Nanobody variants against a DUF2533 family protein

A tyrosine on a helix near the C-terminus marks this site, with nonpolar side chains beside it and glutamates and arginines further out. The target is a DUF2533 family protein from Bacillaceae, and the binder is a 125-residue nanobody. All structures and binding effects here are computed, not measured.

Target sequence: MSVHKEISAHSKKQHELVRTFASLEARREQAIEAAVLLCKEGKPFSVDGINAVTAEINELSQKYTIIPGRKVVTEEMVKEYVARI

Starting nanobody: EVQLVESGGGLVQPGGSLRLSCAASGFLFSIYSMSWVRQAPGKGLEWIGRIDPWGNTDYNPSLKSLVTISRDNSKNTLYLQMNSLRAEDTATYYCAKSAGFDTSYDGLLLYGNYWGQGTTVTVSS

Predicted starting complex, target first:
Amino acid sequence: MSVHKEISAHSKKQHELVRTFASLEARREQAIEAAVLLCKEGKPFSVDGINAVTAEINELSQKYTIIPGRKVVTEEMVKEYVARI
Amino acid sequence: EVQLVESGGGLVQPGGSLRLSCAASGFLFSIYSMSWVRQAPGKGLEWIGRIDPWGNTDYNPSLKSLVTISRDNSKNTLYLQMNSLRAEDTATYYCAKSAGFDTSYDGLLLYGNYWGQGTTVTVSS
Repeated sequence: MSVHKEISAHSKKQHELVRTFASLEARREQAIEAAVLLCKEGKPFSVDGINAVTAEINELSQKYTIIPGRKVVTEEMVKEYVARI
Repeated sequence: EVQLVESGGGLVQPGGSLRLSCAASGFLFSIYSMSWVRQAPGKGLEWIGRIDPWGNTDYNPSLKSLVTISRDNSKNTLYLQMNSLRAEDTATYYCAKSAGFDTSYDGLLLYGNYWGQGTTVTVSS
């Protein structure tokens, strides 16, 4: 973790990159939470919406080393998570 | 939107104890790993530890004997118990949220809305 990176004061380009990543991450988090809630209710759910965003993040991560990659989410992962909570 | 609010900081004497809280809102707290980090004046960030959704903890080895992290998922609250405090523990303490389904703390991109504003602990006689 670096204070310099958290501030995003290094360049205008880095600020735009961090903001793009934050938007993608928020969309992925919303999709995960939606899938978890459906699974908890015993309803059909899909991971496709999660993984569409995961792919966008990972494309960005391949281009820019400061962007972390994210794991592809499977239905089994969602079910295991719900079973534990 | 994600919000994290730390509290419980203040002035404490060497050898004393203090419990910090982190109130969370805007996300399903119970499904995320949470971390504590601190920053002493003029120093870089120091990772304290992490707690996963099921209560399993992992600590900075240098702080392990001094700290305990816990969570109450029904109250959306993360806690840091600190004991045997020393002057070098003077710092601003922050809580942080991990990404979903990722128990690794990558640390490279913590955004403002994934960190709290911090609470200041001063250890002084």

Numbering runs sequentially along each chain, without an antibody scheme. In the starting model, CDR1 lies along target E29, E33, V36 and L37, and all three CDRs meet target Y81. CDR3 also forms salt bridges with target E29 and R70. Every swap is made in the nanobody and judged against the working design, the best so far.

1. With S98H in CDR3, predicted affinity rises. The serine has no steady target contact, and the histidine only grazes target E29. The pose shifts, however, and binder N113 gains a hydrogen bond to E29, so the benefit may be indirect. H98 enters the working design.

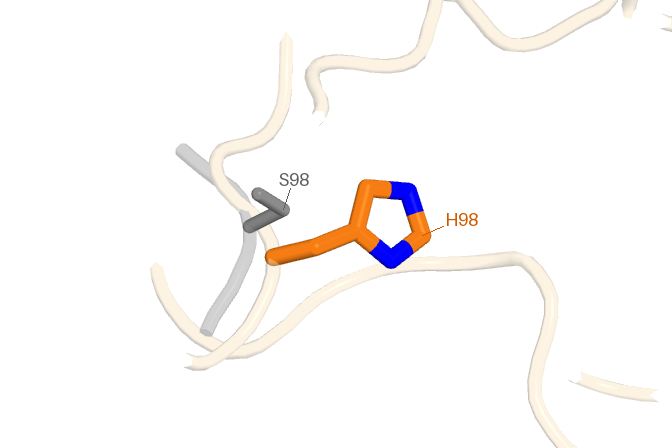
Close-up of S98H, with the old side chain gray and the new one orange; target residues, blue in close-ups, are too distant to appear here. Each close-up shows one of several predicted models, with close polar atoms joined by dashes; only those that persist from model to model count as bonds in the text.

2. W54F in CDR2 and N113T in CDR3 are together predicted to be tolerated. Phenylalanine rests against target Y81 and R84 as tryptophan does, while threonine gives up the asparagine's hydrogen bonds to target E25 and E29. A shifted pose brings binder L110 against target P68, perhaps offsetting that loss. Neither swap is kept.

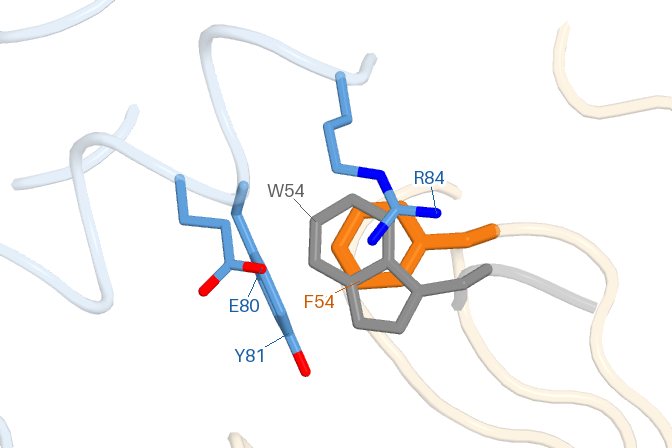
W54F beside target E80, Y81 and R84.

3. Pairing W54Y with G112K in CDR3 leaves predicted binding about the same. Tyrosine preserves the contacts with target Y81 and R84, and neither glycine nor lysine at 112 steadily touches the target. The pose moves, and binder N113 loses its hydrogen bond to target E29. The working design stands.

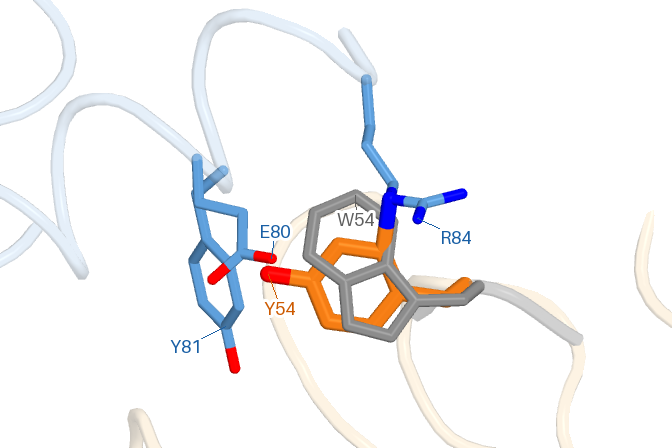
W54Y with target E80, Y81 and R84.

4. The design with Y32I in CDR1 and F101L in CDR3 comes out far behind in the prediction and is dropped. Binder Y32 ordinarily lies against target E29 and E33, hydrogen-bonding to the latter, while F101 nestles among target I32, V73, M77, V78 and Y81. The variant cannot be placed reliably, and losing either ring, or both, could be responsible.

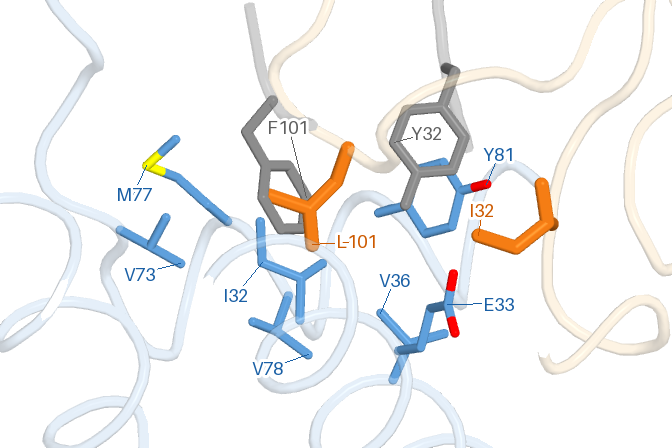
F101L and Y32I among target I32, E33, V36, V73, M77, V78 and Y81.

5. With W54Y alone, predicted affinity falls sharply. The tryptophan's contacts with target Y81 and R84 give way to an uncertain pose, and the swap is discarded. The same tyrosine is tolerated alongside G112K in design 3, a difference the contacts do not explain.

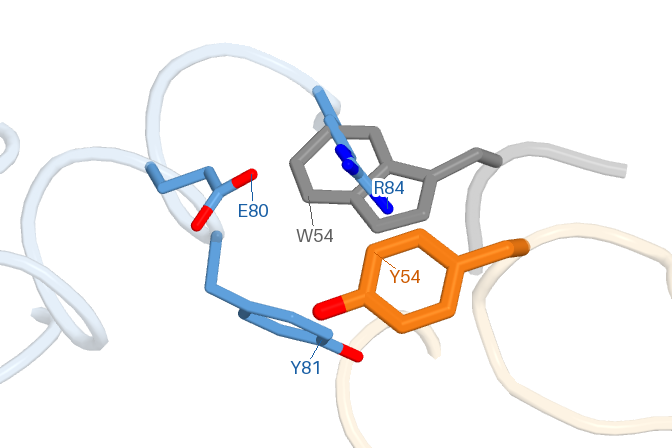
W54Y near target E80, Y81 and R84.

6. N113R comes out level in the prediction and is not adopted. Arginine finds no steady partner to replace the hydrogen bonds to target E25 and E29, but the pose adjusts and binder Y111 meets target V18. As in design 2, those bonds appear dispensable.

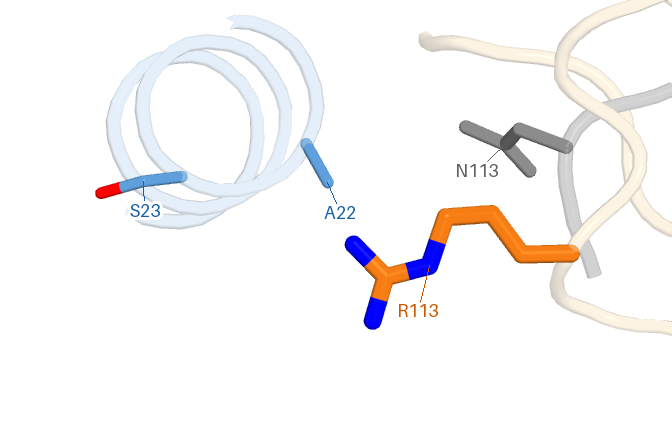
N113R near target A22 and S23, with the old binder laid onto the new pose.

7. Y32N is predicted to be severely damaging, so the tyrosine stays. No dependable pose emerges. Asparagine can form hydrogen bonds, but it is probably too short to reproduce the tyrosine's bond to target E33 or its broad contact with E29 and E33.

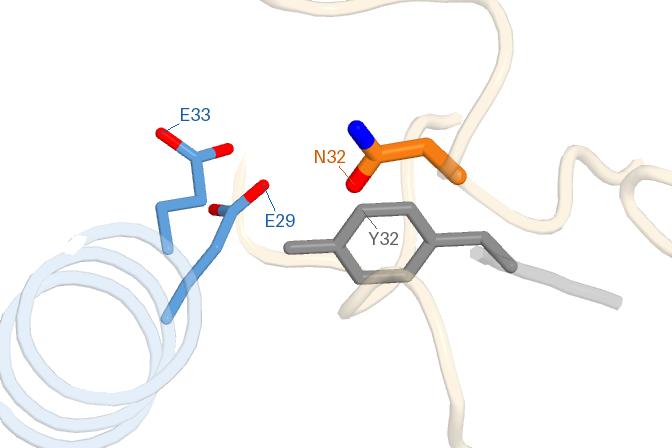
Y32N beside target E29 and E33.

8. Predicted binding is much weaker with Y32K, which is also set aside. A positive charge might seem suited to target E29 and E33, yet the complex has no trustworthy arrangement. Charge apparently cannot stand in for the tyrosine's flat ring and hydroxyl.

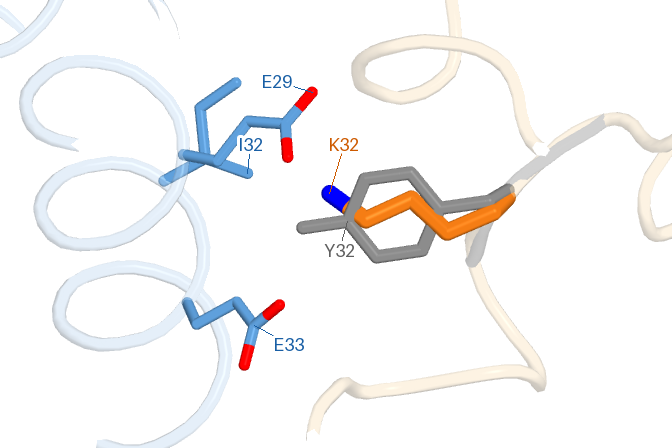
Y32K laid onto the earlier pose, with target E29, I32 and E33.

9. Two CDR1 swaps, L28I and Y32D, are expected to reduce affinity greatly, and neither is kept. Binder L28 leans on target E33 and L37 beforehand; afterwards the pose is unresolved. Aspartate would remove the ring and put negative charge near target E29 and E33, a plausible cause, though the isoleucine's share is unknown.

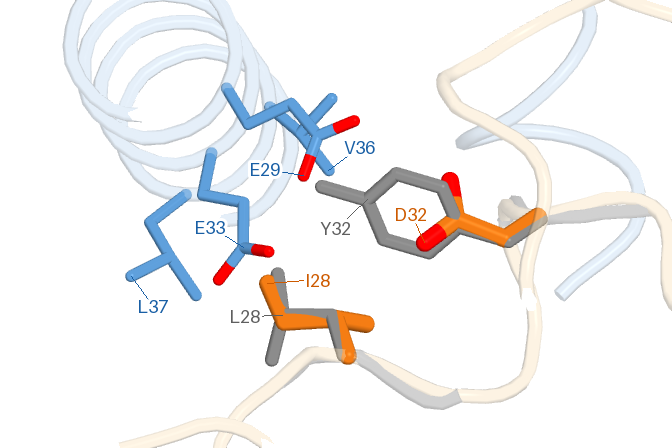
L28I and Y32D laid onto the earlier pose, with target E29, E33, V36 and L37.

10. L108S in CDR3 is predicted to be advantageous. Neither residue holds a steady contact with the target, so the interface offers no direct explanation. A small polar side chain may simply suit the loop better. S108 joins H98 in the working design.

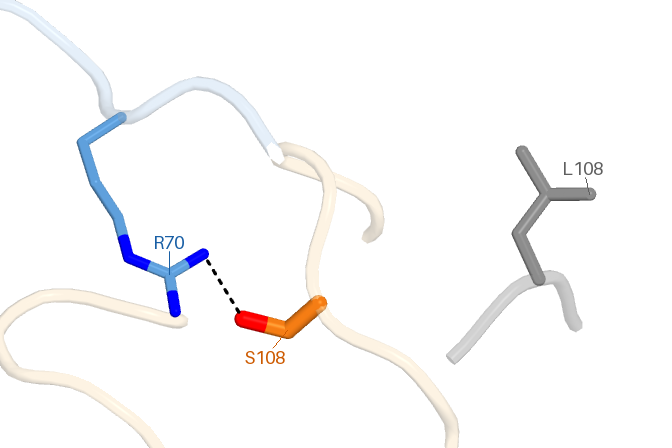
L108S near target R70, with the old binder laid onto the new pose.

11. Combining F101V and G112K makes predicted affinity fall steeply. The pose is uncertain, and the pair is dropped. Valine probably cannot fill the hydrophobic pocket formed by target I32, V73, M77, V78 and Y81. G112K appears in the tolerated design 3, which casts suspicion on F101V without isolating it.

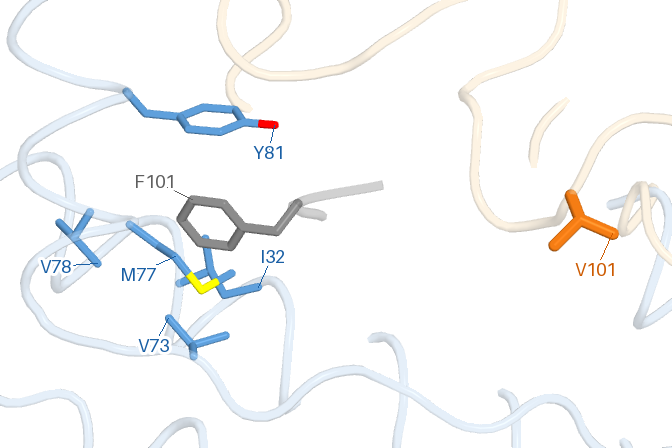
F101V laid onto the earlier pose, among target I32, V73, M77, V78 and Y81.

12. W54E comes out far behind in the prediction, and tryptophan remains. Glutamate could in principle pair with target R84, but no reliable pose supports that. The likely cost is the broad aromatic surface that covers target Y81 and R84.

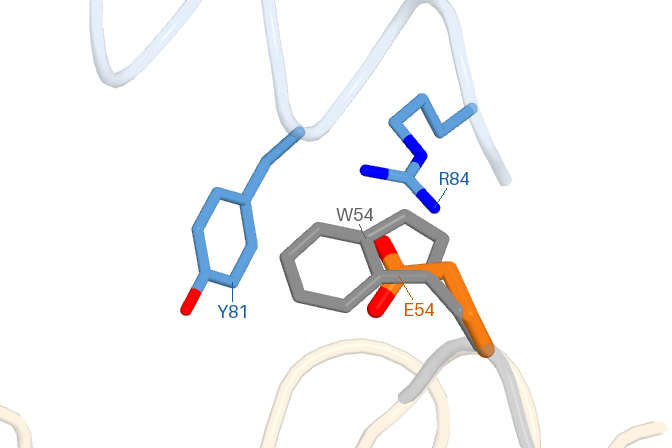
W54E laid onto the earlier pose, beside target Y81 and R84.

13. For I31V in CDR1, predicted binding is far weaker. Isoleucine spans target V36 and Y81, whereas the valine design cannot be positioned with confidence. Valine is just one carbon smaller, which suggests that reach matters on this nonpolar patch. I31 is retained.

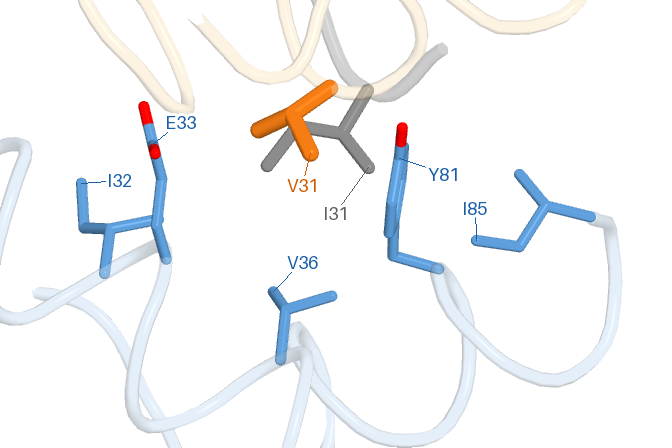
I31V with target I32, E33, V36, Y81 and I85.

14. L110S and G112I, both in CDR3, are expected to enhance affinity greatly. Neither position has a steady target contact beforehand. Now S110 makes a backbone hydrogen bond with target R70, and I112 brushes the same arginine. Binder P53 gains contact and a backbone hydrogen bond with target R84, while binder L28 leaves target L37. The gain may reflect better seating of both CDR2 and CDR3, and neither swap can be credited alone. Both enter the working design.

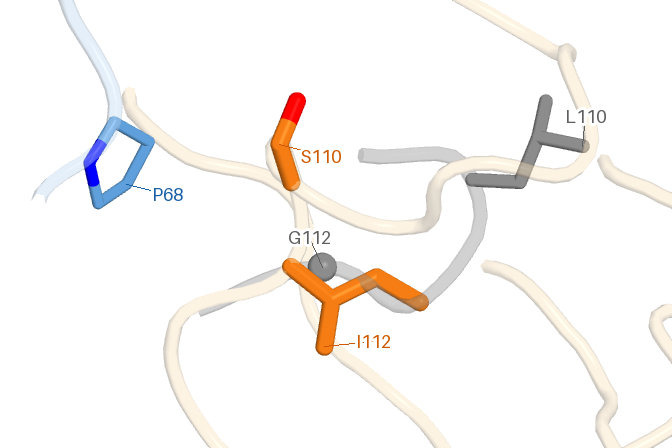
L110S and G112I near target P68, with the old binder laid onto the new pose.

15. P53D in CDR2 with A99K in CDR3 is predicted to be highly damaging and is rejected. In the working design, P53 sits against target Y81 and R84, and A99 against target R70. The variant has no credible pose. Aspartate may spoil the proline's fit, lysine may repel R70, or both may happen.

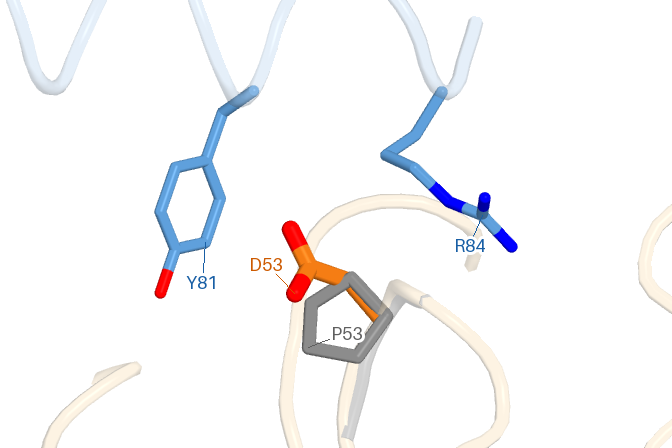
P53D laid onto the earlier pose, beside target Y81 and R84.

16. Predicted affinity falls with W54N. Tryptophan here touches target E80, Y81 and R84, but asparagine reaches only R84, and neighbouring binder P53 loses its contact and backbone hydrogen bond with that arginine. A large ring seems to help seat CDR2 on this helix, and W54 stays.

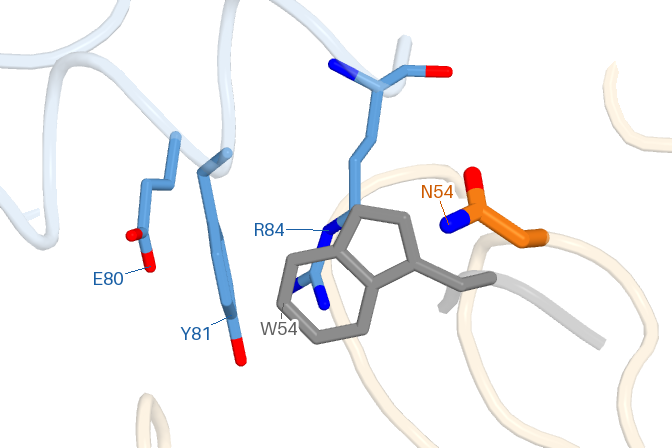
W54N with target E80, Y81 and R84.

17. D102I in CDR3 is expected to reduce affinity and is not carried forward. Aspartate lies against target K71, whereas isoleucine only skims target R70. Binder P53 also loses its hold on target R84, and W54 its contact with target E80. An acidic side chain probably suits this basic loop better than a hydrophobic one.

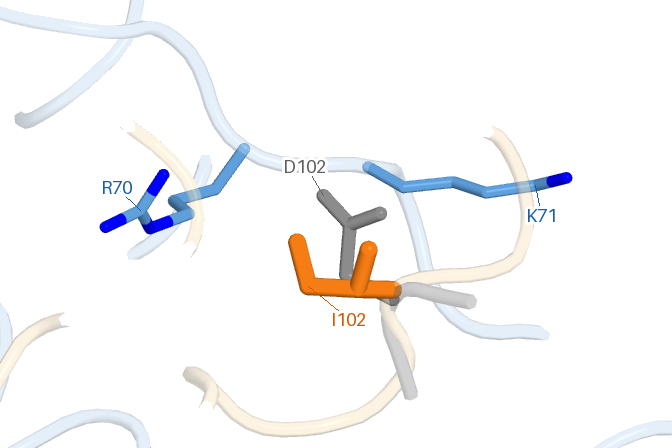
D102I beside target R70 and K71.

The best overall is design 14, which carries S98H, L108S, L110S and G112I. It comes out far ahead of the start in the prediction, with a confidently modelled interface.

Final nanobody: EVQLVESGGGLVQPGGSLRLSCAASGFLFSIYSMSWVRQAPGKGLEWIGRIDPWGNTDYNPSLKSLVTISRDNSKNTLYLQMNSLRAEDTATYYCAKHAGFDTSYDGSLSYINYWGQGTTVTVSS

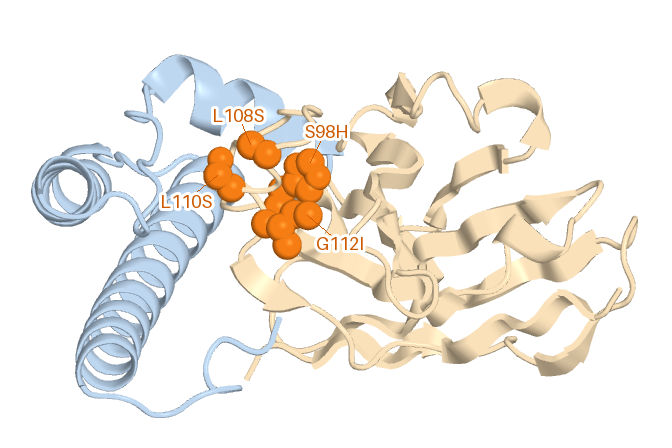
The whole final complex, with the target pale blue, the binder pale orange and side chains that differ from the start as orange spheres.

The predictions favor a binder that surrounds target Y81 with substantial nonpolar side chains: isoleucine at 31, proline at 53, tryptophan at 54 and phenylalanine at 101, although P53 and F101 are varied only in paired swaps. Other aromatics at 54 are tolerated only in designs with a second swap. On the target's acidic helix, the models favor binder Y32 against E29 and E33, alongside an unvaried salt bridge from binder K97 to E29. Near target R70 and K71, they favor keeping binder A99 and an acidic residue at 102. Elsewhere in CDR3 they prefer H98, S108 and the S110 and I112 pair, while 113 appears permissive.

The swaps to avoid, by these predictions, are shortening I31, replacing the rings at 32 or 54 with small polar or charged side chains, and making 102 hydrophobic. Shrinking F101 and adding charges at 53 and 99 also look unfavorable, on less direct evidence.